Leucines, Charges and a Helical Groove: A Nanobody Against a Tail Assembly Chaperone

The target is a tail assembly chaperone from Actinomadura, and the sequence studied may be only one domain of it. Proteins of this family assist the building of phage tails. The binder is a nanobody, a single antibody domain that meets its target mainly through three loops, CDR1, CDR2 and CDR3. Every structure and every binding outcome described here was computed; none was measured in a laboratory.

Target sequence: MATLSFADLKAKAEQAEKEMGLSFIAKDGKELLLRPLLHLSKTELKNALAHVSVIENDDNDFETRLEAVDQMLVVAADRKDAMRKSLADLPTDARMEIFKAWMEAAQGPEASDSTS

Starting nanobody: QVQLQESGGGLVQAGGSLRLSCAASERILSFNRIGWFRQGPGKEREFAAAITMLSGRTYYADSVKGRFTISRDNDKNTVYLQMNSLKPDDTAVYYCAAKPFLSGGKYYKPEAYAYWGQGTQVTVSS

Backbone model:
Amino acid sequence: MATLSFADLKAKAEQAEKEMGLSFIAKDGKELLLRPLLHLSKTELKNALAHVSVIENDDNDFETRLEAVDQMLVVAADRKDAMRKSLADLPTDARMEIFKAWMEAAQGPEASDSTS
Amino acid sequence: QVQLQESGGGLVQAGGSLRLSCAASERILSFNRIGWFRQGPGKEREFAAAITMLSGRTYYADSVKGRFTISRDNDKNTVYLQMNSLKPDDTAVYYCAAKPFLSGGKYYKPEAYAYWGQGTQVTVSS
């Protein structure tokens, strides 16, 4: 017989969020957390998945797909205005770099260990 | 500089199976899609399968649908092509290719892919 506790599940989720999320120092000089997709609220996850569909649609142009990348980062951020303001002042390659780092954080540290 | 290396090719009898691997020198999540293309004797390079790195959505040419399965292992930076129920018409050099992140172009067109492996030979005898 298995028993689950809401409190235990919430504590595990909060710990996993910190371990698998990406810490980003925003434009205001303060930290924010880009949370993993599975730690987003139901509404946030639905919005993020809609943006994934935009990114993956070959018929959308680069700018449309890049805007969807920005929106996913804002959805994932625990300080959304700070994220939005940071993205507004960053060039394309920097915004893409944040997104790729966020995706890689969810995979864990072993996948990033390489010998140059 | 992105490098892709295929392995797993060989000679197999019709009805047999092979599993191809494509190892990437960078994390595969840095690409929009990774695909497999093939070029048979005297033929143009043609699309076989692709996987979208963000969602994991897969695409297959009609000629291989139901027989080939593309998959990925992000921890190993590797994409696989499981080929079952092989036919002599599947004989070809199989190439792994990757699309840069957010790049345009259709998943089934070779010109949409910026990075290519050297290829691995698959020969299916009757």

Residues are numbered sequentially along each chain, not by an antibody scheme. The target's site was largely helical. V52, I55, F62, L66, M96, F99 and M103 gave it a greasy surface, while E56, D58, D59, E104 and E110 made its surroundings acidic, with R65 and K100 as basic exceptions. In the starting model, the binder's L54 in CDR2 packed against target V52, I55, F99 and M103. In CDR3, F101 lay on M96, F99, K100 and M103, and L102 on F62, L66, V69 and M96. Around this core, binder R27 and R33 in CDR1 paired with E104 and D58, K106 in CDR3 paired with D59, and S55 in CDR2 hydrogen-bonded to E56. This design was the first incumbent.

Step 1 combined four mutations: L29→F in CDR1, L54→Q in CDR2, and S103→N and G104→T in CDR3. The call: far worse than the incumbent, by prediction. L29 had packed on target Q107, L54 had filled the greasy patch, S103 had made a backbone hydrogen bond to R65, and G104 had hardly met the target. The model of the variant could not be placed with confidence, so its contacts cannot be read. A polar glutamine among V52, I55, F99 and M103 may have contributed, but the four changes were not separated. The incumbent stayed.

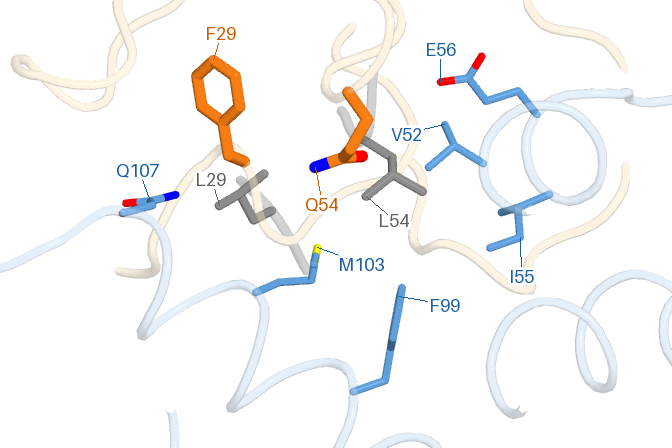
L54→Q and L29→F, with the old side chains in gray, the new ones in orange and target residues V52, I55, E56, F99, M103 and Q107 in blue. Here and below, any dashes link polar atoms that lie close in one sampled model; the text goes by what most predictions agree on, which may be fewer bonds.

Step 2 made one mutation, P100→E in CDR3. Predicted binding to the target after it: improved, tentatively. Neither proline nor glutamate held a steady contact with the target. Elsewhere, binder N32 gained a hydrogen bond to the backbone of I55, T52 one to E56, and K99 a salt bridge with D58, while L102 lost its packing on V69. These shifts accompanied the gain, but nothing at position 100 itself explains it. P100→E was carried forward into the new incumbent.

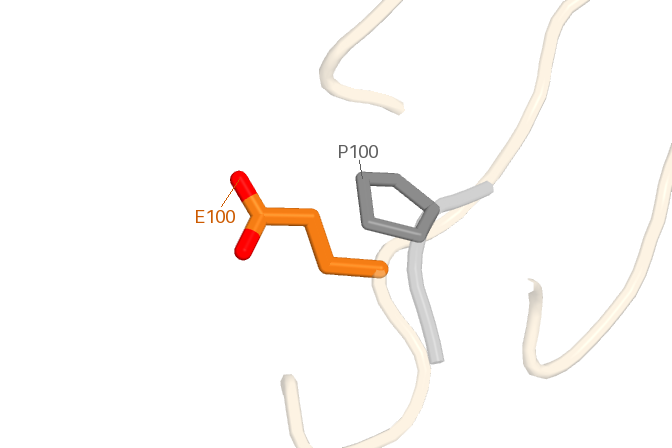
P100→E, with no target residue close enough to be drawn.

Step 3 tried L29→P in CDR1. The variant, in short, was predicted to bind the target worse than the incumbent. In this model L29 had only grazed M103, and proline grazed M103, E104 and Q107, so contact at the position was not what was lost. N32 did lose its hydrogen bond to the backbone of I55, and F101 its packing on I55. Proline is stiff, and it may have suited this loop poorly. The incumbent was kept.

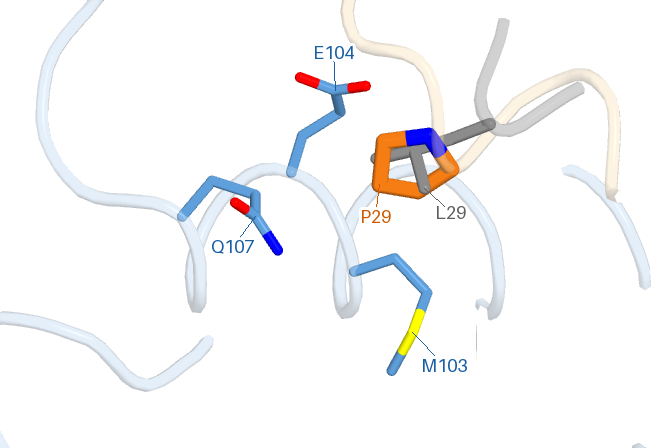
L29→P, with target residues M103, E104 and Q107.

Step 4 tried S103→A in CDR3. The call: no real difference from the incumbent, by prediction. Serine had made a hydrogen bond to target R65 through its backbone, and alanine kept it. The serine hydroxyl therefore appeared dispensable, which fits the level result. The incumbent remained as it was.

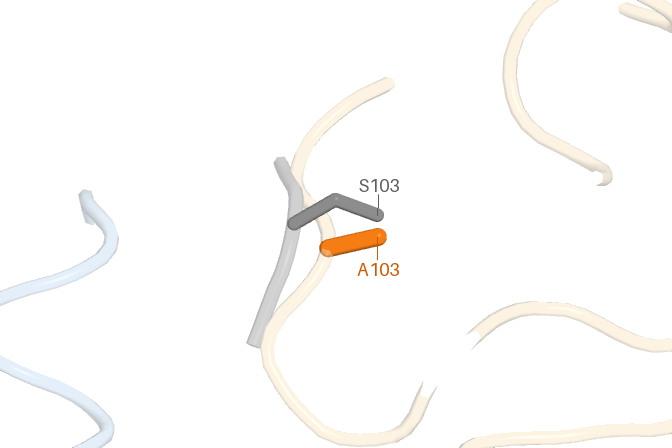
S103→A, with no target residue close enough to be drawn.

Step 5 tried F101→Y in CDR3. Predicted binding to the target after it: improved, tentatively. Phenylalanine had packed on I55, M96 and F99; tyrosine packed on M96, F99 and K100. N74, in the framework, gained packing on Q107, yet hydrogen bonds from N32 and R33 and the salt bridge from K99 to D58 disappeared. Tyrosine keeps the aromatic ring and adds a polar group, which may suit a surface where grease meets the charged K100. The mutation joined P100→E in the new incumbent.

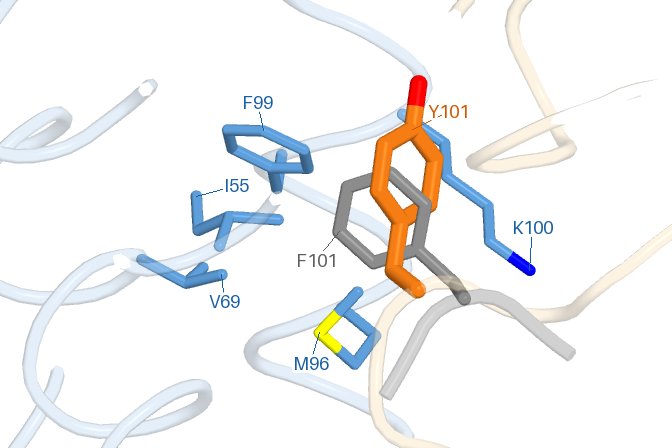
F101→Y, with target residues I55, V69, M96, F99 and K100.

Step 6 combined L29→V in CDR1, L54→Y and S55→D in CDR2, and L102→I in CDR3. The variant was predicted to bind the target far worse than the incumbent. V29 kept Q107 but lost M103, and I102 kept all of leucine's contacts with F62, R65, L66 and M96. The larger losses were in CDR2: Y54 retained only V52, and D55 lost both hydrogen bonds to E56. An acid facing an acid is unfavorable, a likely part of the trouble, though the mutations were not tested apart. The incumbent stayed.

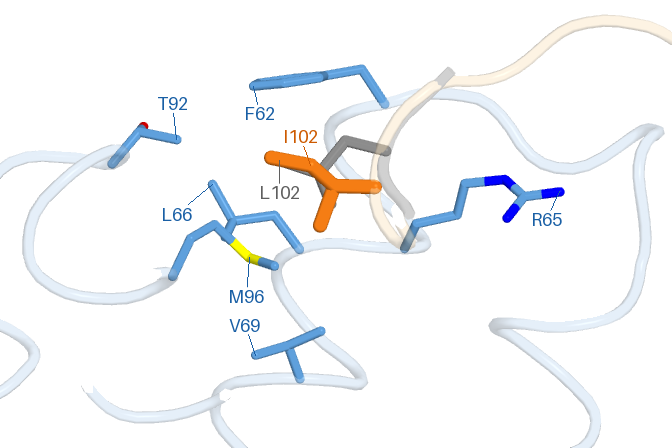
L102→I, with target residues F62, R65, L66, V69, T92 and M96.

Step 7 combined N32→A in CDR1, L54→N in CDR2, and Y101→F and G105→Y in CDR3. The call: far worse than the incumbent, by prediction. Before the change, L54 had filled its greasy patch and Y101 had lain on M96, F99 and K100, while N32 and G105 had only brushed the target. The new complex had no trustworthy placement. Asparagine is a polar replacement for a buried leucine and may have hurt, but no single mutation can be blamed. The incumbent was retained.

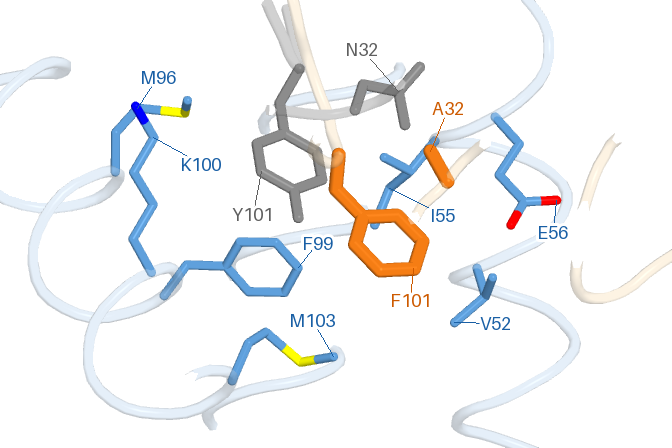
Y101→F and N32→A, with target residues V52, I55, E56, M96, F99, K100 and M103.

Step 8 tried R33→A in CDR1. Predicted binding to the target after it: unchanged, tentatively. Arginine's salt bridge with D58 vanished and alanine touched nothing steadily. The binder shifted on the target; R27 gained a hydrogen bond to Q107, and L54 a backbone hydrogen bond to E56 as well as packing there. Those gains may have offset the lost charge pair. The incumbent did not change.

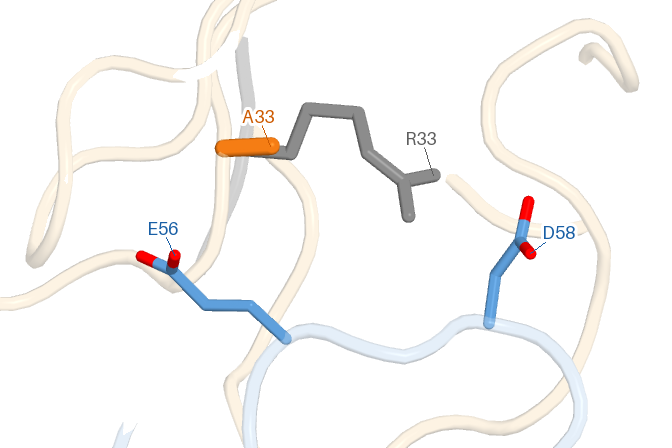
R33→A, with target residues E56 and D58.

Step 9 tried N32→L in CDR1. The variant was predicted to bind the target about as well as the incumbent. Asparagine had lightly touched I55, E56 and R65; leucine packed on E56. R33 and Y101 gained hydrogen bonds and K99 a salt bridge with D58, but T52 lost its hydrogen bond to E56 and N74 its packing on Q107. This mixed exchange is consistent with a level result. The incumbent was kept.

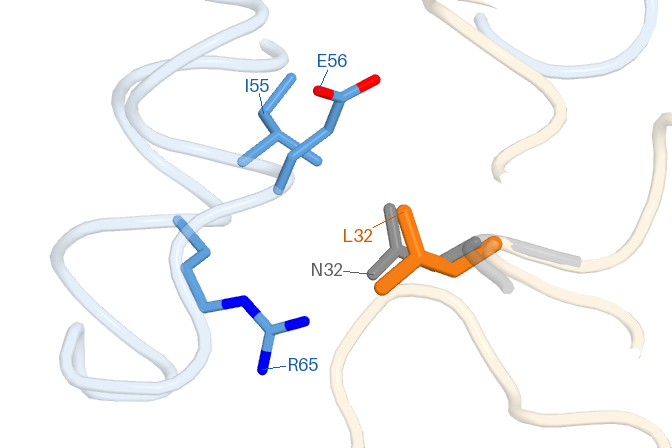
N32→L, with target residues I55, E56 and R65.

Step 10 tried R27→K in CDR1. The call: no real difference from the incumbent, by prediction. Both side chains packed on E104. Lysine preserves the positive charge beside that acid, which probably explains why little changed. The incumbent stood.

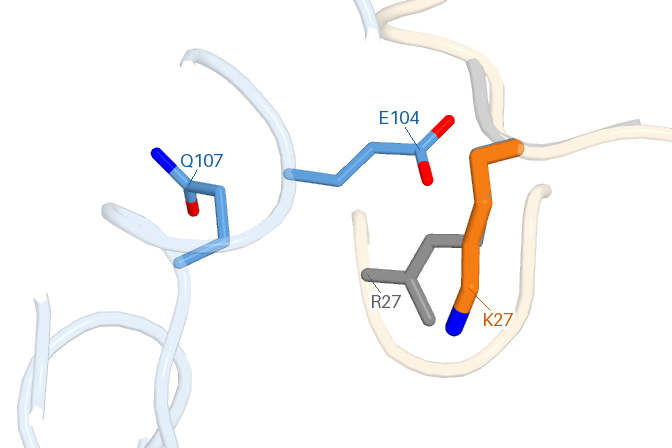
R27→K, with target residues E104 and Q107.

Step 11 combined T52→K and S55→H in CDR2 with S103→Q and K106→Q in CDR3. Predicted binding to the target after them: unchanged, tentatively. K52 gained a salt bridge with D58 and still reached E56. H55 packed on E56 but lost serine's hydrogen bonds, Q103 lost the backbone bond to R65, and Q106 exchanged a salt bridge with D59 for a hydrogen bond. The new positive charge at 52 may have balanced the one removed at 106, though the set does not show what each mutation did alone. The incumbent remained.

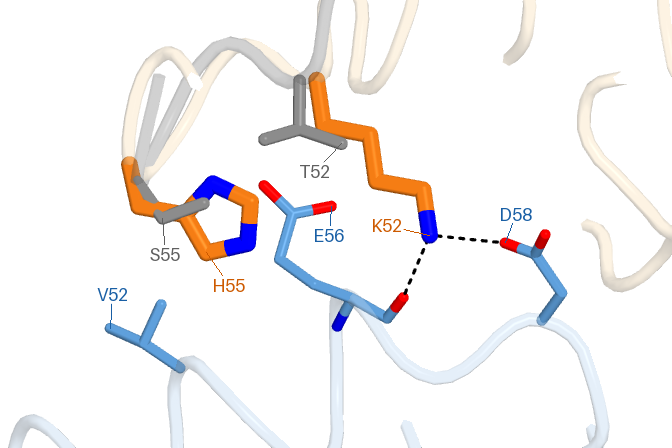
S55→H and T52→K, with target residues V52, E56 and D58.

Step 12 returned to L29→P, now in the incumbent carrying E100 and Y101. The variant was again predicted to bind the target worse. Leucine had packed on M103 and Q107; proline kept only Q107. L54 lost its packing on F99, and N74 lost all contact with Q107, despite new bonds from R33 and L54. Proline's stiffness remains a plausible cause. The incumbent was unchanged.

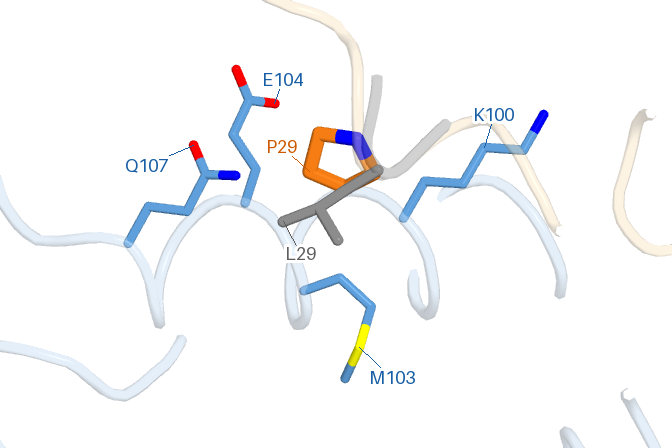
L29→P, with target residues K100, M103, E104 and Q107.

Step 13 tried L29→N. The call: no real difference from the incumbent, by prediction. Asparagine still packed on M103 and Q107, and added a side-chain hydrogen bond to the backbone of M103 and a backbone one to Q107. Its polarity may suit this mixed edge of the site, compensating for lost grease. The incumbent stayed.

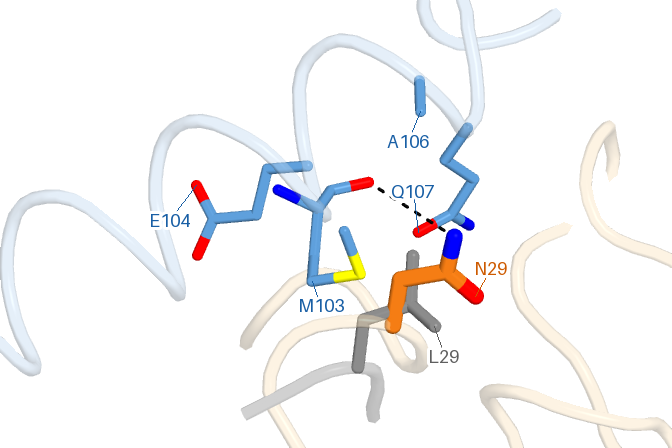
L29→N, with target residues M103, E104, A106 and Q107.

Step 14 combined R27→Y and L29→Y in CDR1, S55→T in CDR2 and Y101→R in CDR3. Predicted binding to the target after them: greatly reduced, tentatively. The incumbent's R27 had packed on E104, L29 on M103 and Q107, and Y101 on M96, F99 and K100, while S55 had bonded to E56. The variant's placement was too uncertain to interpret. Arginine at 101 would bring positive charge towards K100, a possible fault among four untested separately. The incumbent was kept.

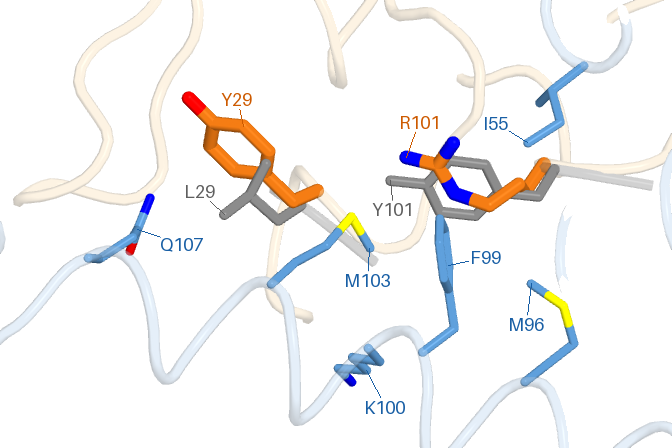
Y101→R and L29→Y, with target residues I55, M96, F99, K100, M103 and Q107.

Step 15 tried L54→A in CDR2, alone. The variant was predicted to bind the target far worse than the incumbent. Leucine had packed on V52, I55, F99 and M103; alanine merely grazed V52, E56 and M103. Hydrogen bonds from T52 and N74 also went, and one from R33 to the backbone of E56 appeared. Alanine is probably too small to fill the greasy patch. The incumbent stood.

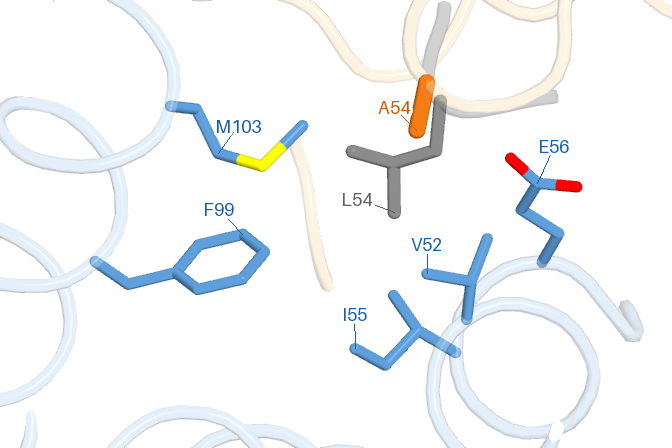
L54→A, with target residues V52, I55, E56, F99 and M103.

Step 16 combined L29→V, N32→L and R33→A in CDR1 with S103→A in CDR3. The call: better than the incumbent, by prediction. V29 packed on M103, E104 and Q107, and L32 on I55 and E56. A33 gave up the salt bridge with D58, while A103 kept its backbone hydrogen bond to R65. L54 and Y101 gained backbone hydrogen bonds to E56 and R65. The added greasy contact at I55 may have helped, but credit cannot be divided among the four. All were carried forward.

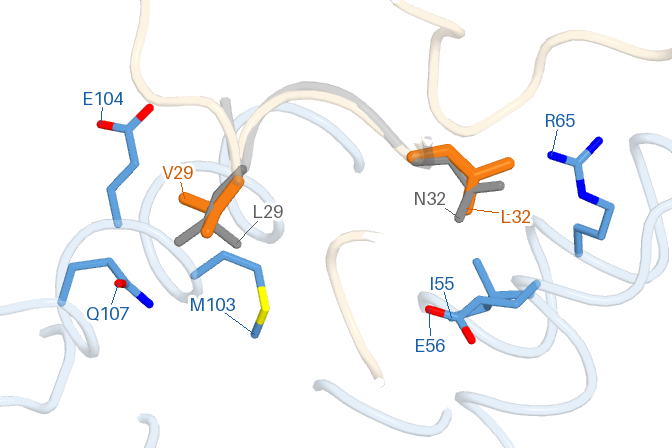
L29→V and N32→L, with target residues I55, E56, R65, M103, E104 and Q107.

This last incumbent was the best design overall, predicted to bind far better than the starting nanobody. It differed by L29→V, N32→L, R33→A, P100→E, F101→Y and S103→A.

Final nanobody: QVQLQESGGGLVQAGGSLRLSCAASERIVSFLAIGWFRQGPGKEREFAAAITMLSGRTYYADSVKGRFTISRDNDKNTVYLQMNSLKPDDTAVYYCAAKEYLAGGKYYKPEAYAYWGQGTQVTVSS

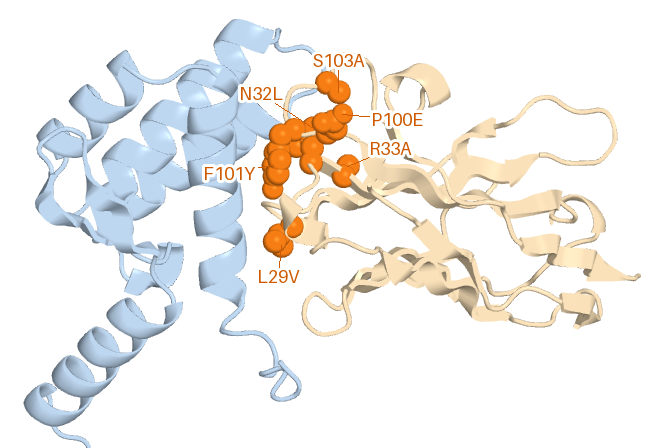
The whole final complex, with the target in pale blue, the binder in pale orange and the side chains that differ from the start as orange spheres.

The predictions favor a binder that first fills the greasy surface. Position 54 carried the clearest lesson: leucine suited V52, I55, F99 and M103, and alanine alone was costly; glutamine, asparagine and tyrosine appeared only in failed groups. At 101 an aromatic side chain is favored, with tyrosine ahead of phenylalanine in the one isolated comparison. Leucine at 102 covered F62, R65, L66 and M96 throughout; isoleucine kept those contacts, but was never judged alone.

Around that core, the acidic rim favors positive or hydrogen-bonding groups. Position 27 accepted arginine or lysine near E104, and K106 paired with D58 and D59. Serine at 55 bonded to E56, and an acid there is best avoided, although aspartate was tested only in company. Not every charge pair mattered: R33 could become alanine without predicted loss. Position 32 tolerated leucine, and 103 needed little from its side chain, since alanine kept the backbone bond to R65. Position 29 accepted leucine or asparagine, and valine within the best design, but proline was unfavorable twice. Glutamate at 100 helped for reasons the contacts do not reveal.